The site on this DUF2200 domain-containing protein is chemically mixed. Isoleucine, methionine and aromatic side chains lie among histidines and charged groups, on helices bordered by loops. A binder must fit the nonpolar surface while compensating any polar groups that it takes out of water.

The target sequence: MARPHIFKTSFASIYPHYIAKAEKKGRSQSEVDQIIQWLTGYTEEALQSVIDAEIDFETFFSEAPSLNPNRELIQGVVCGVRVETVDDPTMKEIRYLDKLIDELAKGKAMSQILRSSS

The starting minibinder, of 80 residues: QPPSKENLKNPDQQFGAAFLPDDFQETAFELANSIAQGKENSKEAKKLKKDFKAQYEKLKKTQNKELVELVRKAFAEVFQ

Structure prediction before any mutation:
């Protein structure tokens, strides 16, 4: 029946908390922004426009300029859910972002977070 | 019906919550697992509910209404 509430939550309401989580662990806003931009193709300016317009998570991902095909290399568990098993396409994108921020907060190197095909 | 690998039945609990402070994220994860395993009335789960509620009260003080509502909906069972 109901769509997940995160779909209707503005990206702007969560974004400062991604930054706070990273900074508490000695990582930076720049690294959070790099993760977001790597995943979605938003430029810094486009990301700021999303934040200023209070665009929700569902629209944020549906209008992403270029979802990175290497995001499909992301595997593992975050908060009890294995990201590669999520069926809903929008929830899967949200879970990818959440997994990458979790890896950042746990001290993983950016070169390992930003997946590349060899 | 193919088996689900999902531990959580509430779709609002399927997001990872990495934006929460570490202790809150860990408490939320362990509580969601307890509920999914049918152990929501165990002694361990009751401690997790108490800890969760304390952290939720701290979250409310941030006055971020969207974040507060997101967490409230994801864990509505805790507040019954």
């Amino acid at each position: 029946m109901a769509r997940p509430h995160i779909f209707k939550t503005s990206f702007a309401s969560i974004y400062p908390h991604y930054i706070a989580k990273a900074e508490k662990k000695g990582r930076s806003q720049s690294e959070v922004d790099q993760i977001i931009q790597w995943l979605t193709g938003y430029t810094e300016e486009a990301l700021q426009s999303v934040i200023d317009a209070e665009i929700d998570f569902e629209t944020f991902f549906s209008e992403a300029p270029s979802l990175n095909p290497n995001r499909e290399l992301i595997q593992g568990v975050v908060c009890g859910v294995r990201v590669e098993t999520v069926d809903d396409p929008t929830m899967k994108e949200i879970r990818y972002l959440d997994k990458l921020i979790d890896e950042l907060a746990k001290g993983k190197a950016m070169s390992q977070i930003l997946r590349s095909s060899s | 019906q193919p088996p689900s690998k999902e531990n959580l039945k509430n779709p609002d609990q399927q997001f990872g919550a990495a934006f929460l402070p570490d202790d809150f994220q860990e408490t939320a994860f362990e509580l969601a697992n307890s509920i999914a395993q049918g152990k929501e009335n165990s002694k361990e789960a009751k401690k997790l509910k108490k800890d969760f509620k304390a952290q939720y009260e701290k979250l409310k003080k941030t006055q971020n209404k969207e974040l507060v509502e997101l967490v409230r909906k994801a864990f509505a069972e805790v507040f019954q």

All structures and binding effects described here are computed, and none is an experimental measurement. Each change is made in the binder and judged against the working design, the best up to that point.

## Design 1: Phe29Lys

For Phe29Lys, predicted binding goes down. The phenylalanine, in the binder's second helix, rests against target Cys79 and Gly80. Lysine probably makes a poorer cover for this uncharged loop, although the variant cannot be placed reliably enough to tell. Phe29 stays.

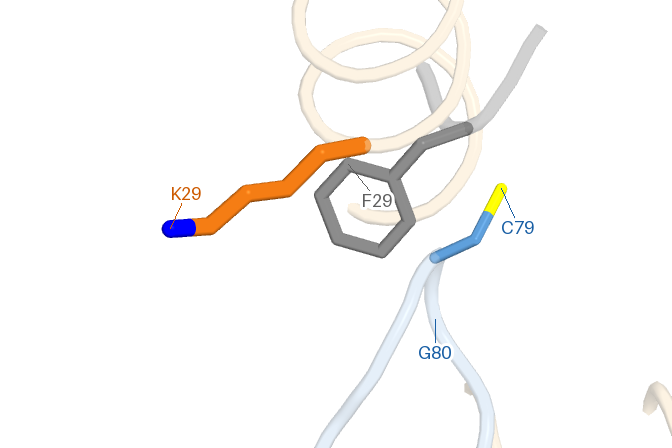
Phe29Lys beside target Cys79 and Gly80, with the old side chain gray, the new one orange and target residues blue. These views use one predicted model apiece and draw its polar contacts as dashes; the text counts only contacts that most of the models share.

## Design 2: Ala18Gln

Compared with the working design, Ala18Gln produces tighter modelled binding. Alanine, in the first helix, hydrogen-bonds to target Lys21 and Asp98 through its backbone. Glutamine engages both with its side chain and also meets target Cys79. An amide, being both donor and acceptor, plausibly suits these opposite charges. The pose also shifts, bringing binder Phe15 against target Ile14 and Tyr18, so the gain may not be wholly local. Gln18 is carried forward.

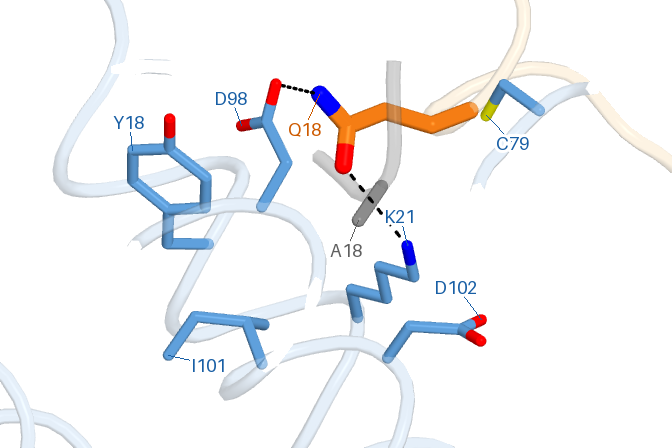
Ala18Gln among target Tyr18, Lys21, Cys79 and Asp98.

## Design 3: Phe19Thr

If the binder takes on Phe19Thr, its engagement is expected to be severely impaired. The ring extends from the first helix onto target Ile14, His17 and Tyr18. The variant has no dependable pose, but a short, partly polar threonine seems unable to span that surface. Phe19 remains.

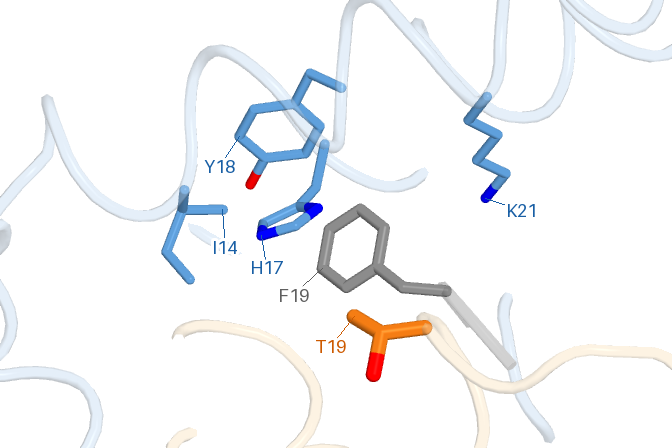
Phe19Thr, laid onto the earlier pose, with target Ile14, His17, Tyr18 and Lys21.

## Design 4: Leu67Lys

Modelled with the target, Leu67Lys appears to be a weaker binder. Both side chains reach from the fourth helix to target His17, but lysine brings a charge that may be costly to shield from water. Elsewhere, binder Phe15 loses target Tyr18 and Phe57, and binder Gln18 exchanges its hydrogen bond to target Lys21 for one to His17. Leucine is retained.

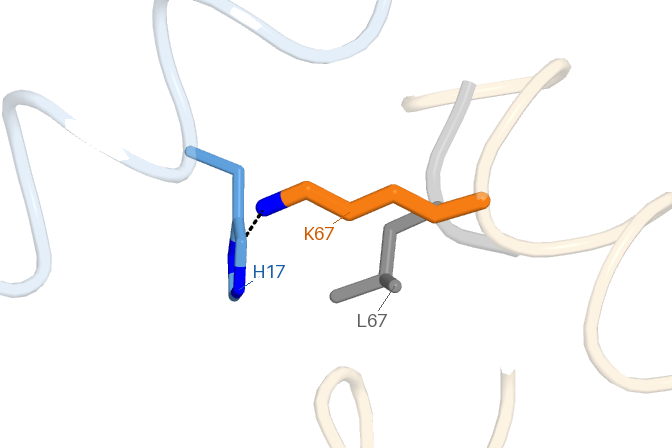
Leu67Lys next to target His17.

## Design 5: Pro11Ile

The prediction for Pro11Ile is that binding falls sharply. Proline, in the first helix, lies against target Pro4 and Met91, whereas the variant's placement is uncertain. Since isoleucine is also nonpolar, proline's compact shape or its restraint of the backbone may be what matters. Pro11 is kept.

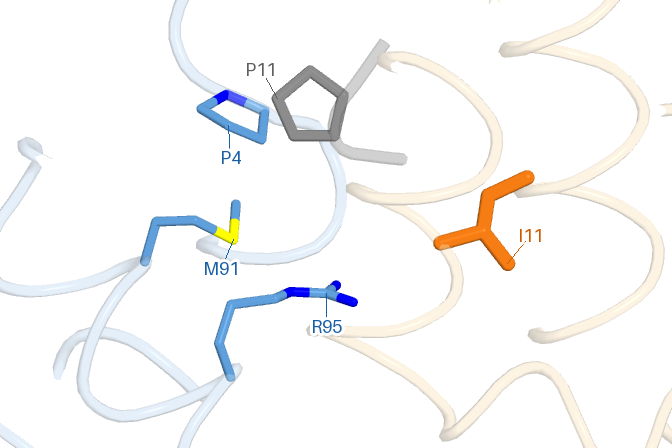
Pro11Ile, superposed on the earlier pose, with target Pro4, Met91 and Arg95.

## Design 6: Phe15Gln

Against the working design, Phe15Gln gives far looser computed binding. This first-helix ring occupies a largely hydrophobic patch formed by target Ile6, Ile14, Tyr18, Phe57, Ile94 and Asp98. No trustworthy pose emerges for glutamine, whose amide would presumably shed water there with little in return. The change is dropped.

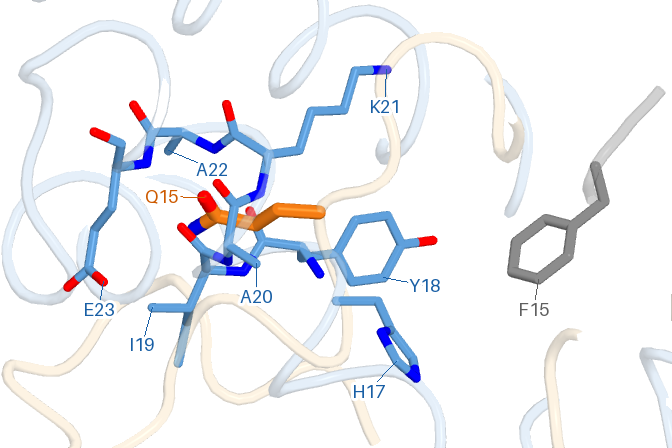
Phe15Gln, laid onto the earlier pose, with target residues His17 through Glu23.

## Design 7: Phe15His

With Phe15His, engagement is predicted to be greatly impaired. Histidine offers the same patch a ring, but a smaller and more polar one, and the complex cannot be modelled with confidence. Aromaticity alone is apparently insufficient, and phenylalanine stays.

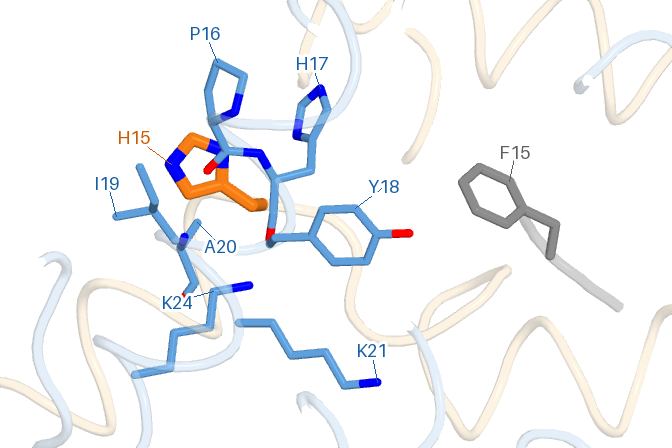
Phe15His, overlaid on the earlier pose, with target residues including His17, Tyr18 and Lys21.

## Design 8: Lys5Val

The Lys5Val variant seems a stronger binder in the model. Lysine, in a binder loop, only grazes target Cys79 and Gly80, and valine makes no lasting contact. As the pose shifts, binder Glu69 meets target His5 and binder Leu70 meets target Ile14, while binder Phe15 loses some packing. These exchanges do not clearly explain the gain. Val5 enters the working design.

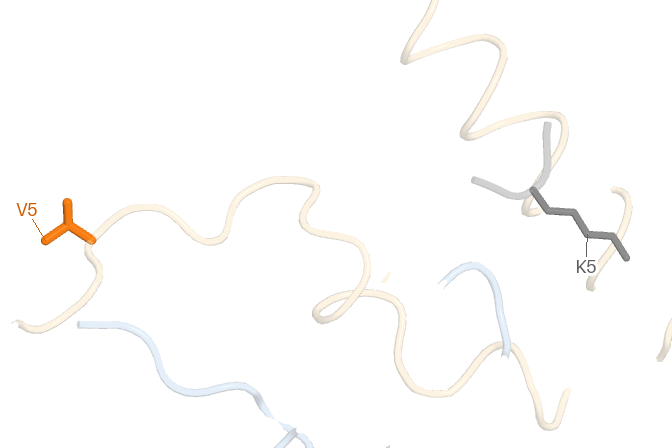
Lys5Val, with the old binder laid onto the new pose and no target residue near enough to draw.

## Design 9: Val5Tyr + Leu67Phe

For Val5Tyr + Leu67Phe, predicted binding rises greatly. Tyrosine reaches target Cys79 and Gly80, which valine does not, and phenylalanine takes over leucine's contact with target His17. Broad rings plausibly cover both surfaces better. Binder Asp12 also regains a hydrogen bond to the backbone of target Ile6, and binder Gln14 forms one with target Arg95. The credit cannot be divided between the changes, and both are carried forward.

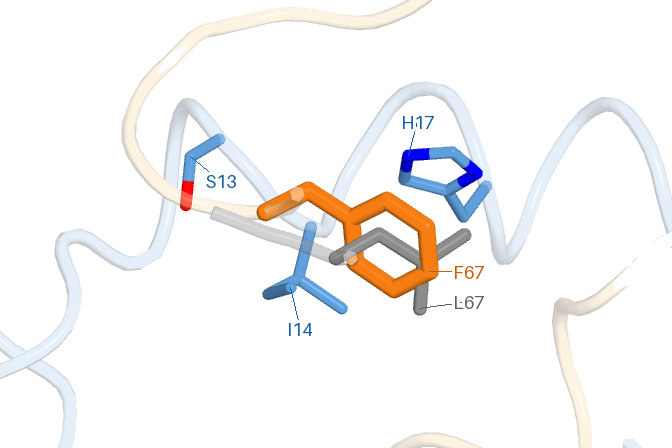
Leu67Phe with target Ser13, Ile14 and His17.

## Design 10: Phe15Trp

Relative to the new working design, Phe15Trp produces looser predicted binding. Tryptophan keeps the contacts with the target's isoleucines, trades Tyr18 for Phe57 and hydrogen-bonds to Asp98. Binder Pro11, however, loses target Met91 and Arg95, suggesting that the larger ring is accommodated at a neighbour's expense. Phe15 is retained.

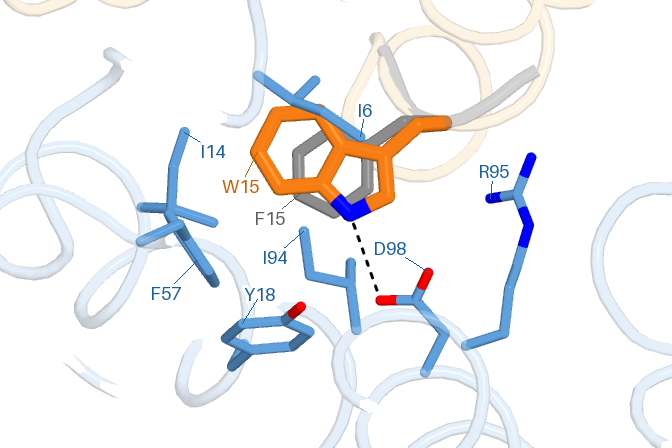
Phe15Trp amid target Ile6, Ile14, Tyr18, Phe57, Ile94 and Asp98.

## Design 11: Tyr5Lys

If the binder takes on Tyr5Lys, its engagement is expected to weaken. Lysine still touches target Cys79 but gives up Gly80. Glycine leaves its backbone accessible, and a flat ring probably lies on it better than a flexible, charged chain. Tyr5 stays.

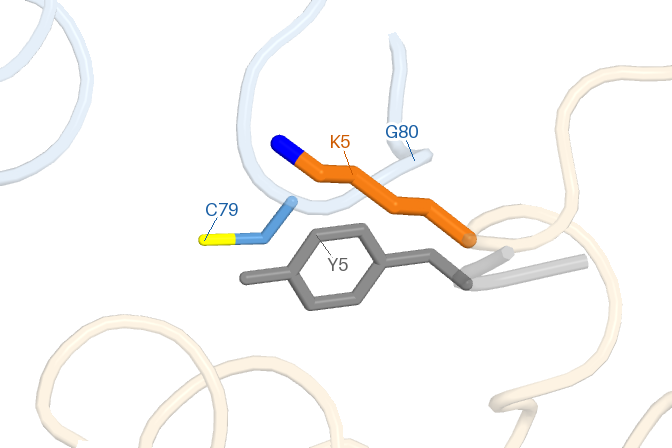
Tyr5Lys beside target Cys79 and Gly80.

## Design 12: Asp12Ile + Gln18Ile

Modelled in complex, Asp12Ile + Gln18Ile is a much weaker binder. In the first helix, Asp12 hydrogen-bonds to the backbone of target His5 and Ile6, and binder Gln18 to target Lys21 and Asp98. Isoleucine side chains can do neither. In a shifted pose, binder Ile12 moves to target Cys79 and Arg95, while binder Ile18 lies against charged target Lys21, Asp98 and Asp102. Lost polar pairing is a likely cause, though neither change is isolated. Both are discarded.

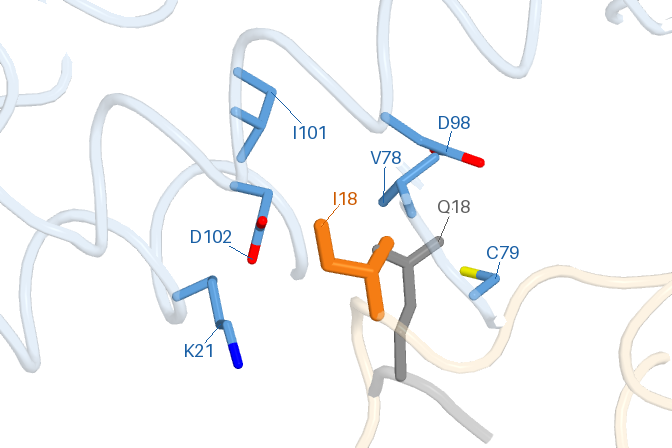
Gln18Ile with target Lys21, Cys79, Asp98 and Asp102.

## Design 13: Asp12Leu + Phe15Asp

Computed binding drops steeply for Asp12Leu + Phe15Asp. Leucine forfeits the hydrogen bonds to the target backbone and merely brushes target Cys79. The new aspartate forms a salt bridge with target Arg95 but keeps only Ile6 among the ring's former partners. One ion pair apparently cannot repay the combined losses, and neither change is kept.

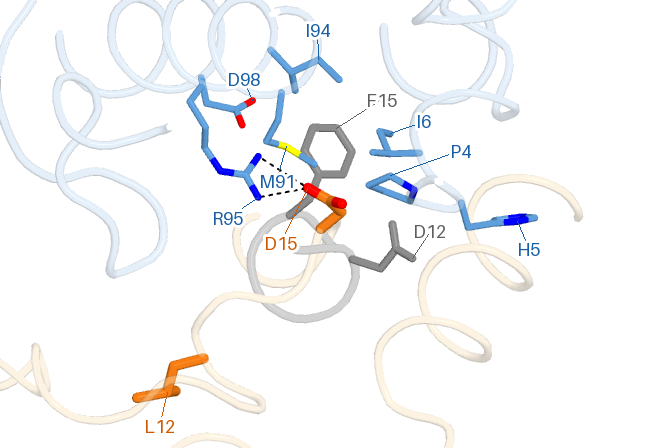
Asp12Leu + Phe15Asp with target His5, Ile6, Ile94 and Arg95.

## Design 14: Asn64Tyr

Set against the working design, Asn64Tyr yields much looser modelled binding. Asparagine, in a binder loop, rests on target Ser13 and hydrogen-bonds to its backbone. Tyrosine bonds to target Lys24 instead, the pose shifts, and binder Asp22 loses its salt bridge to that lysine. The ring may be too long for asparagine's close fit. Asn64 remains.

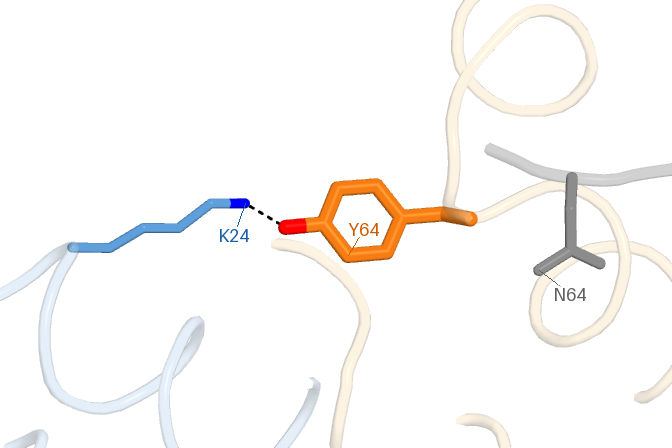
Asn64Tyr near target Lys24, with the old binder laid onto the new pose.

## Design 15: Phe15Met

With Phe15Met, engagement is predicted to be roughly preserved. Methionine keeps target Ile6, Ile94 and Asp98, though it loses Ile14 and Tyr18. A pliable nonpolar chain of similar volume can apparently stand in for the ring. With no clear gain, the working design keeps phenylalanine.

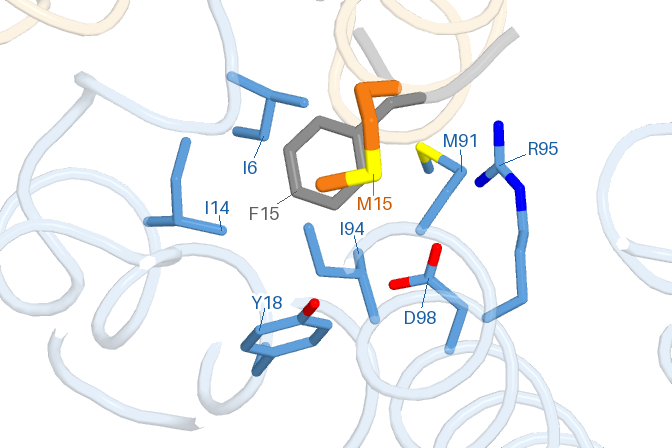
Phe15Met amid target Ile6, Ile14, Tyr18, Ile94 and Asp98.

## Design 16: Gln63Arg

In the model, Gln63Arg seems little different as a binder. Both residues lean from a binder loop onto target His17, but only glutamine hydrogen-bonds to it. That bond may add little beyond what water provides. Gln63 stays.

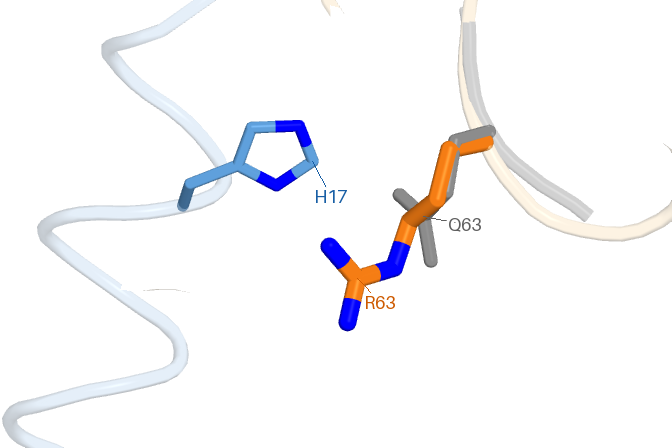
Gln63Arg next to target His17.

## What the target wants

The best design overall is design 9, which differs from the start by Lys5Tyr + Ala18Gln + Leu67Phe. It is predicted to bind far better than the start, through a confidently modelled interface.

Its sequence: QPPSYENLKNPDQQFGAQFLPDDFQETAFELANSIAQGKENSKEAKKLKKDFKAQYEKLKKTQNKEFVELVRKAFAEVFQ

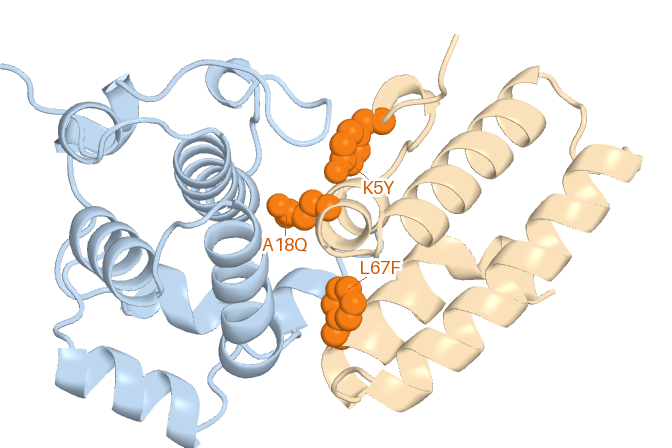
The final complex, with the target pale blue, the binder pale orange and side chains that differ from the start as orange spheres.

The predictions favor a hydrophobic centre on the binder's first helix: phenylalanine or methionine at 15, phenylalanine at 19 and proline at 11. Around it, they favor tyrosine at 5 over target Cys79 and Gly80, together with phenylalanine at 67 against target His17. Polar positions seem to need matched reach and hydrogen bonding, with glutamine at 18 for target Lys21 and Asp98, and asparagine at 64 and aspartate at 12 for the target backbone. The case for aspartate rests only on paired changes. Binder Glu66, Leu70 and Lys73 also line the interface but are untested, while position 63 accepts glutamine or arginine.

The predictions disfavor polar or oversized side chains at 15, threonine at 19, isoleucine at 11, tyrosine at 64, isoleucines at 12 and 18 together, and lysine at 5, 29 or 67. A new hydrogen bond or salt bridge is best judged alongside the contacts that it displaces.